A nanobody against a PTS EIIA type-1 domain-containing protein

The starting design is a 118-residue nanobody that sits over a methionine-bearing loop of its target, a PTS EIIA type-1 domain-containing protein.

Target sequence: MFGFGKKKEKVVSVADGELIPITKVNDDVFSEKMMGDGFAVIPADNKVYSPVSGTVSTVFPTGHAIGITTDKGLEVLVHMGLDTVELNGEPFVGKVKQGQKIDKGDLLSFMDIDSVKDSGRDSVIVIVYTNMDVTREVPEISDQSTTHGDEVGEIHYN

Starting nanobody: QVQLVESGGGLVQAGGSLRLSCAASGSLEDFYGVGWYRQAPGKQRDFLAVILRSGSKNYADSVKGRFTISRDNAKNTAYLQMNSLKVEDTAVYYCAAVDAEDLKIKYWGQGTQVTVSS

Co-folded model of the target and the binder:
């Protein structure tokens, strides 16, 4: 029962590039918010950073996606590129392990965006809040330039 | 290879309720999520609801407050409770399983018909 019943969580951009609404992602599972609300960044370079502080809860076997759970219980998926699981880990050099504590803005991974694009795939990075039931309000997103660590907005917990 | 089998469809009067079941031939915990879609004649298949491995649930706006998704992992079965049914809910209802790694829909059921009469 410690803390506060009406807590907030700041969320920051994961890469240098262009911040876009999740509804603009060219993948229905994400753009229809089937997995939850969120946002996306079209990256300008290969470095991918954490959008939140918390604990790395999952590193997917091919390294294309990383799950993070905040201390307040928000579950955040960072999914790097579309259909990139098919590349068998080749574009990715992970920098975190399951169980690792991280702060927002910490480096999570490298993704070779040229390699992803050369394979005919979209390099967009998708951030999803996968347990929307704990949230009362999430940031509204409009298209804009972004630098990693820029504040995207705040999650308001129930 | 996992099979998904829907049941519980049928004819119901507007304002009524139905509960759909989706029995999987394998463990539901092997998927990232299990969900429901529907397709009315001449229309595209529409997303309705999903329950993720974490237990989190997401709904399309058109069914929020009326439909509830749940699952029983011990029975490898997902459910869709449909209340306050309307004629426009008439469709074939499909169960779908989301792959744990690529997060795409990997398996579809054969569908069950729901018909809502006025």
């Amino acid at each position: 029962m410690f803390g506060f019943g009406k807590k907030k969580e700041k969320v920051v951009s994961v890469a240098d590039g262009e911040l876009i609404p999740i509804t603009k992602v060219n993948d229905d599972v994400f753009s229809e918010k089937m997995m939850g609300d969120g946002f996306a960044v079209i990256p300008a370079d290969n470095k991918v950073y954490s959008p939140v502080s918390g604990t790395v809860s999952t590193v997917f076997p091919t390294g294309h996606a990383i799950g993070i759970t905040t201390d307040k219980g928000l579950e955040v998926l960072v999914h790097m590129g579309l259909d990139t699981v098919e590349l068998n880990g080749e574009p990715f050099v992970g920098k975190v392990k399951q169980g690792q504590k991280i702060d927002k803005g910490d480096l999570l991974s490298f993704m070779d965006i040229d390699s992803v694009k050369d394979s005919g795939r979209d390099s967009v990075i998708v951030i999803v809040y996968t347990n929307m039931d704990v949230t009362r309000e999430v940031p509204e997103i409009s298209d804009q330039s972004t630098t990693h660590g820029d504040e995207v907005g705040e999650i308001h917990y129930n | 290879q996992v099979q998904l089998v829907e049941s519980g469809g049928g004819l119901v009067q507007a304002g009524g309720s139905l509960r759909l079941s989706c029995a999987a031939s394998g463990s539901l915990e092997d998927f990232y999520g299990v969900g429901w879609y529907r397709q009315a004649p001449g229309k595209q298949r529409d997303f309705l609801a999903v329950i993720l491995r974490s237990g989190s649930k997401n709904y399309a706006d058109s069914v929020k407050g009326r439909f509830t998704i749940s699952r029983d992992n011990a029975k490898n079965t997902a459910y869709l409770q449909m209340n306050s049914l309307k004629v426009e809910d008439t469709a074939v209802y499909y169960c779908a399983a989301v792959d744990a790694e690529d997060l795409k829909i990997k398996y579809w059921g054969q569908g069950t018909q729901v018909t809502v009469s006025s």

All structures and outcomes here are computed, and none rests on a measured affinity. Numbering is sequential along each chain, with no antibody scheme.

Target M34 lies against the binder's framework residues Y37 and F47, V50 of CDR2 and V98 of CDR3, while its backbone takes a hydrogen bond from binder N58. Target M35 meets binder Y32, L52 and V98. Further along CDR3, the backbone of E101 hydrogen-bonds to target H64, and K104 forms salt bridges with target D27 and D83. Each mutant is compared with the parent sequence, meaning the best design so far.

1. E101D shortens a CDR3 glutamate whose side chain rests on target V85. Predicted binding is about the same, and the swap is not kept. Aspartate retains the backbone bond to target H64 but leaves V85, and binder L52 loses its packing against target M35. The glutamate's extra reach seems to matter little.

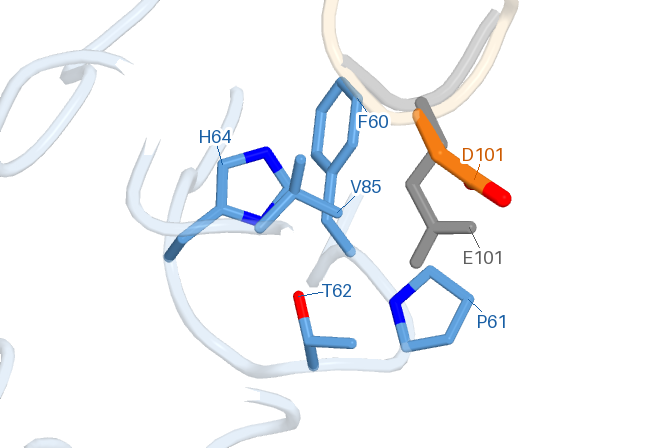
E101D near target H64 and V85, with the old side chain gray, the new one orange and target residues blue. The close-ups each come from a single predicted structure, whose polar contacts are dashed; the text counts only contacts that most of the models share.

2. Y32R replaces the CDR1 tyrosine lying against target M35. This mutant is predicted to bind more tightly and becomes the parent sequence. The arginine only grazes target M35, L77 and T130, so its contacts do not explain the gain.

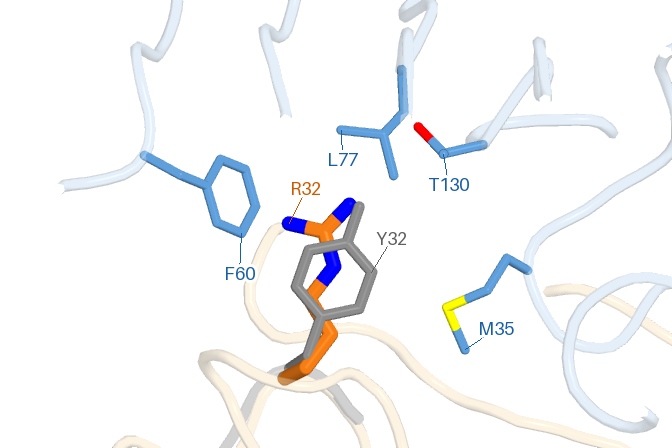
Y32R with target M35, F60, L77 and T130.

3. K106R changes a CDR3 lysine that has no lasting contact with the target. The predicted effect is neutral, and lysine stays. Arginine finds no steady partner either, as suits a charge-preserving swap outside the interface, although binder R32 settles against target M35.

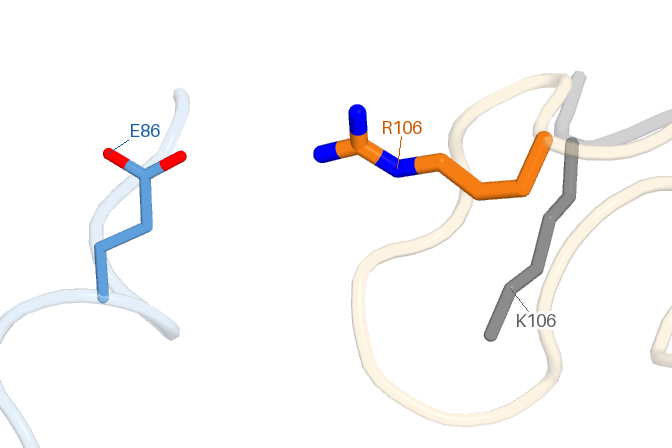
K106R with target E86.

4. L52I moves the branch point of a CDR2 side chain that touches target M35. The swap is predicted to impair binding and is dropped. Isoleucine still reaches M35, leaving no obvious lost contact. Branching next to the backbone may fit this spot less well.

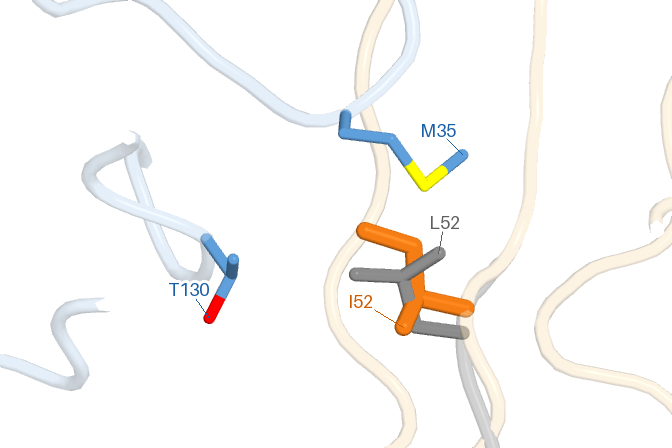
L52I beside target M35 and T130.

5. K57T removes a CDR2 charge that brushes target M132 and D133. Expected affinity hardly moves, so the parent sequence stands. Threonine makes no steady target contact, while binder R32 packs against target M35. The lysine's glancing contacts appear dispensable.

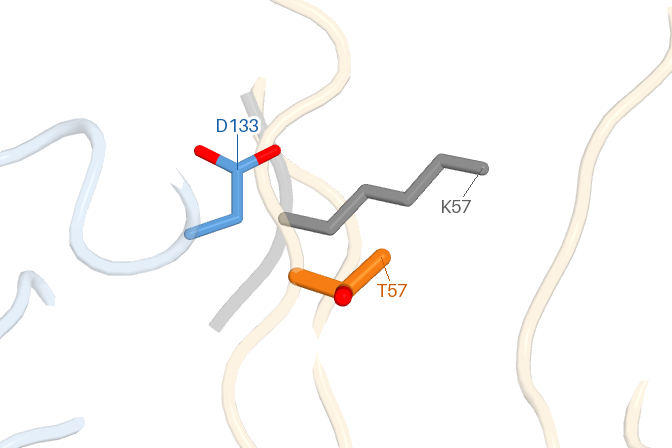
K57T with target D133.

6. L52W and D102K together enlarge the leucine on target M35 and reverse a CDR3 charge at the edge of target V85. The pair is predicted to bind more weakly, and neither swap is kept. Tryptophan covers target M34 and M35 and bonds to the M34 backbone, the lysine forms a salt bridge with target E86, and binder L103 reaches M35. However, binder S56 loses its packing on target N131, as does binder V98 on M34. The bulky ring may displace its neighbours, but the two swaps cannot be separated.

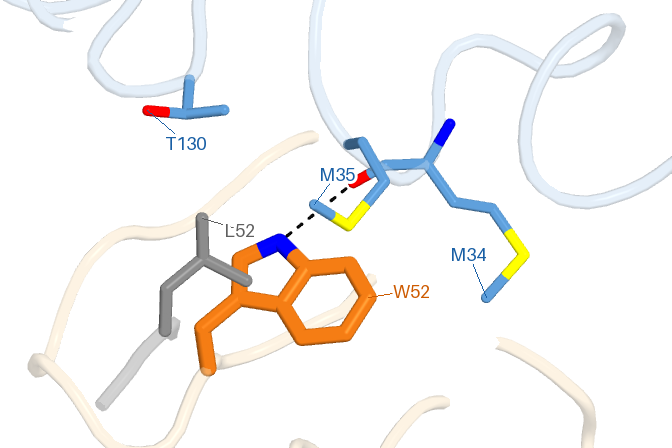
L52W with target M34, M35 and T130.

7. L52Q puts a polar side chain in place of the same leucine on target M35. Binding is predicted to be essentially unchanged, and leucine remains. Glutamine packs against target M35 and T130 and hydrogen-bonds to their backbones, and binder R32 also meets M35. The new bonds may only repay the cost of stripping water from the amide.

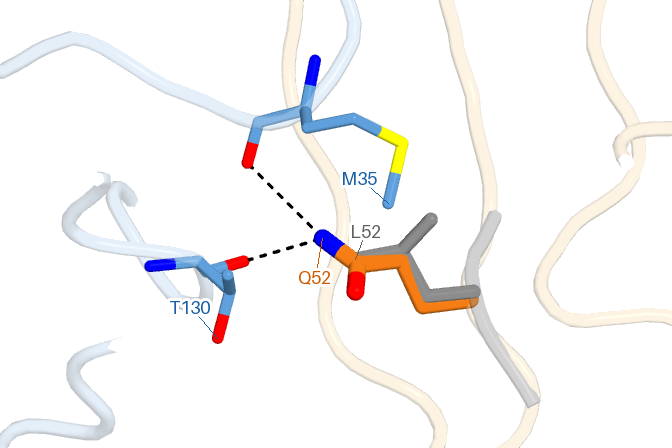
L52Q beside target M35 and T130.

8. K104L exchanges the CDR3 lysine, salt-bridged to target D83 in the parent sequence, for an uncharged residue. It is expected to reduce affinity sharply and is discarded. The mutant cannot be placed reliably on the target, so its contacts are unknown. Leucine cannot pair with a carboxylate, which suggests that the salt bridge anchors CDR3.

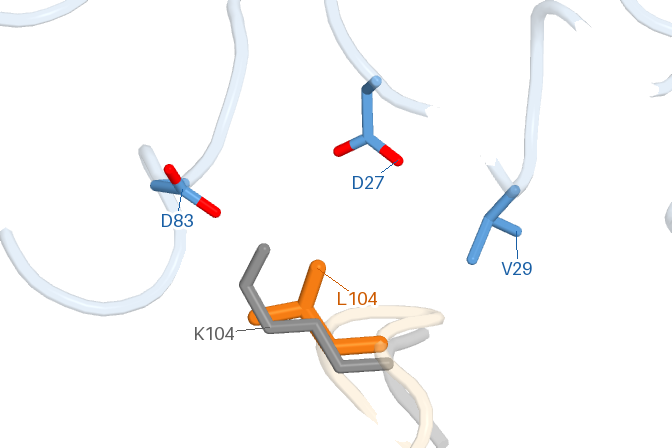
K104L with target D27, V29 and D83.

9. N58W replaces a CDR2 asparagine that, in this parent sequence, hydrogen-bonds to the backbone of target M34, M35, T130 and M132. The predicted effect is negative, and asparagine stays. Tryptophan lies across target K33, M34, G36 and M132, while binder L103 and I105 pick up target H79 and V29, respectively. The added packing apparently cannot make up for the lost backbone bonds.

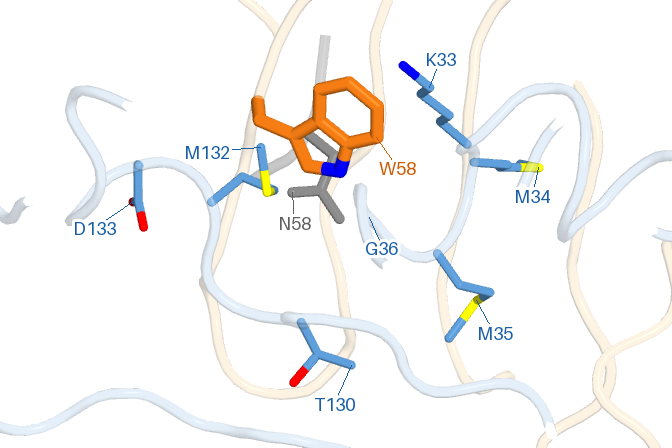
N58W among target K33, M34, G36 and M132.

10. D102N neutralizes the CDR3 aspartate that skims target V85. Predicted affinity holds level, and the swap is not carried forward. Asparagine sits more fully against V85, but neither that contact nor the charge seems to count for much.

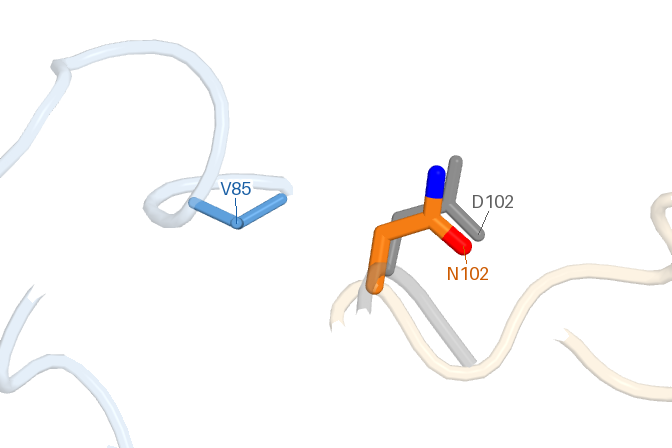
D102N beside target V85.

11. S54H enlarges a CDR2 serine in faint contact with target E75. The mutant is predicted to bind about as tightly as the parent sequence, which is retained. Histidine packs against target E75 and T130, hydrogen-bonding to E75 and the T130 backbone, and binder R32 closes on target M35. Water may satisfy these polar groups just as well.

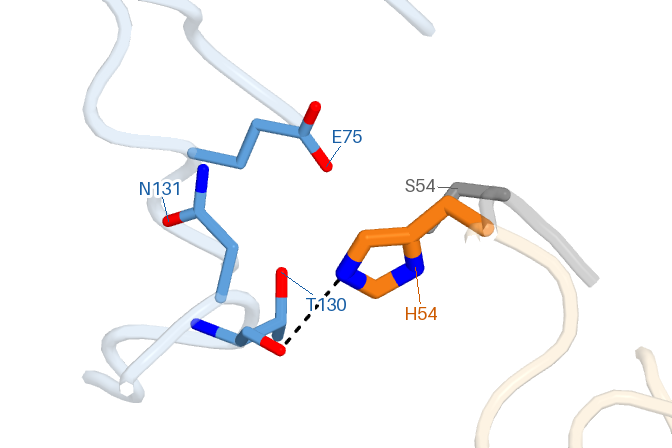
S54H with target E75, T130 and N131.

12. K57N and N58E alter adjacent CDR2 residues, the lysine near target M132 and D133 and the asparagine bonded to the target's backbone. Together they are predicted to impair binding severely, and both are dropped. No dependable bound arrangement emerges. N58E is the likelier cause, since position 57 tolerates threonine and a charged glutamate cannot donate hydrogen bonds to backbone carbonyls, but it is not tested alone.

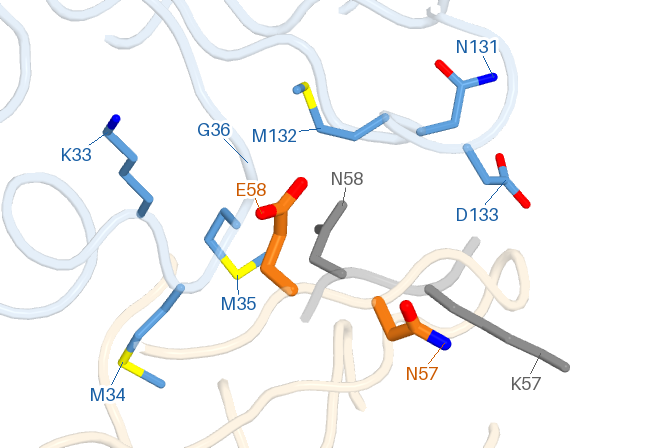
N58E and K57N with target M34, M35, M132 and D133.

13. V50I adds a carbon to the CDR2 valine against target M34. The swap is expected to enhance affinity and joins Y32R in the parent sequence. Isoleucine stays on M34, binder R32 packs against target M35, and binder S56 bonds to the backbone of target T130, while binder V98 eases away from M34. The larger side chain probably fills the space around the methionine more snugly.

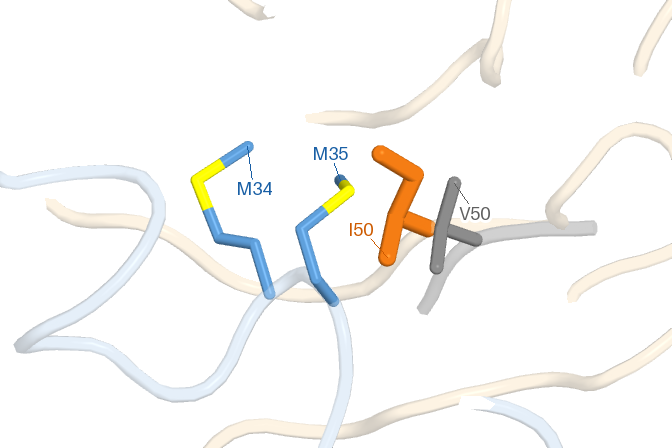
V50I beside target M34 and M35.

14. V98F and E101Y bring aromatic rings into CDR3, where the valine lightly touches target M34 and M35 and the glutamate contacts target H64 and V85. The predicted effect is strongly negative, and neither is kept. Phenylalanine presses on target V29, M34 and M35. Tyrosine lies against target F60 and P61 and preserves the backbone bond to H64. Crowding of the methionines by the ring at 98 is plausible, though either swap could be responsible.

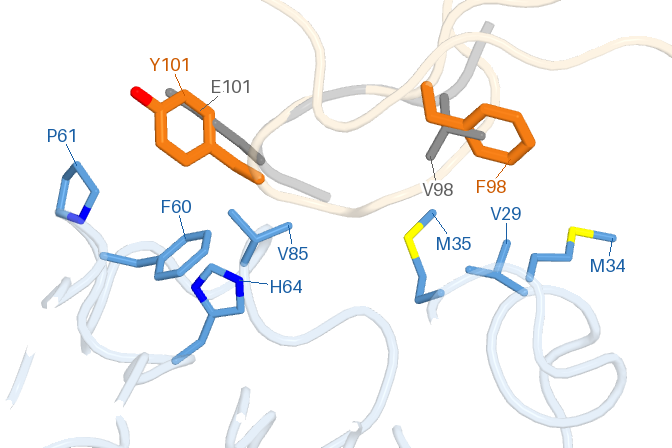
E101Y and V98F with target V29, M34, M35, F60 and P61.

15. N58Q and V98L lengthen the asparagine bonded to the backbone of target M34 and the valine bordering target M34 and M35. This mutant is predicted to bind more weakly and is set aside. Glutamine touches target M34 and G36 without the hydrogen bond, leucine meets target V29 and M35, and binder L103 also gains M35. The loss could reflect the missing bond, extra bulk at 98, or both.

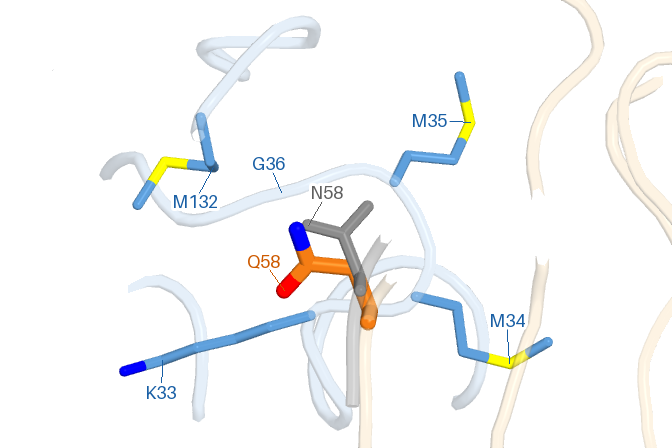
N58Q with target M34, G36 and M132.

16. K57T and E101I replace a lysine now without steady target contact and the glutamate on target H64 and V85. The combination is predicted to improve binding, and both swaps are kept. Threonine just reaches target D133. Isoleucine packs against target P61 instead of V85 and holds the backbone bond to H64, while binder S56 loses its bond to target T130. Since K57T alone is neutral in an earlier parent sequence, nonpolar packing on the proline is the likelier source of the gain, although E101I is never tested by itself.

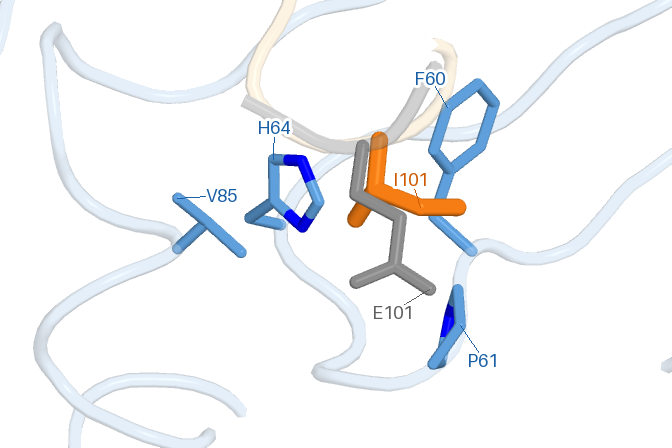
E101I among target F60, P61, H64 and V85.

The best design carries Y32R, V50I, K57T and E101I. It is predicted to bind far more tightly than the starting design, and its interface is modelled with confidence.

Final nanobody: QVQLVESGGGLVQAGGSLRLSCAASGSLEDFRGVGWYRQAPGKQRDFLAIILRSGSTNYADSVKGRFTISRDNAKNTAYLQMNSLKVEDTAVYYCAAVDAIDLKIKYWGQGTQVTVSS

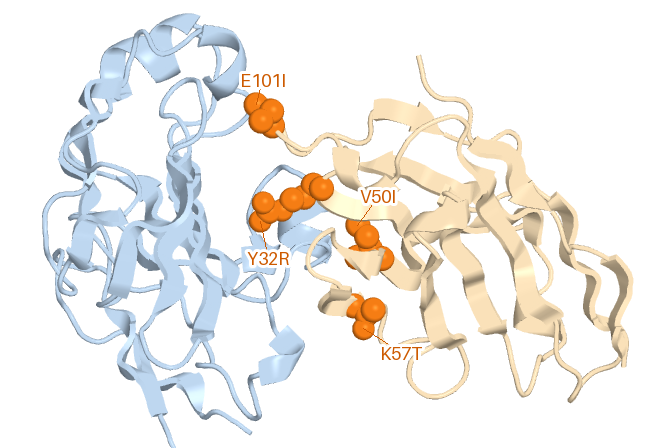
The final complex, with the target pale blue, the binder pale orange and side chains that differ from the start as orange spheres.

Against this target, the predictions favor a close hydrophobic fit around M34, supplied by binder Y37, F47 and isoleucine at 50. Beside target M35, they prefer arginine to tyrosine at binder position 32, for unclear reasons, and accept leucine or glutamine at 52. The key polar residues appear to be binder N58, a short amide bonded to the M34 backbone, and K104, a positive charge facing target D27 and D83. Elsewhere in CDR3, the favored design sets I101 against target P61 with its backbone bonded to H64, D102 against target V85, and L103 against target F30.

The predictions argue against replacing binder N58, making K104 nonpolar or putting isoleucine at 52. Tryptophan at 52 and larger residues at 98 are also suspect, though seen only in paired swaps. Additional contacts alone, as at binder positions 54 and 102, need not bring tighter predicted binding.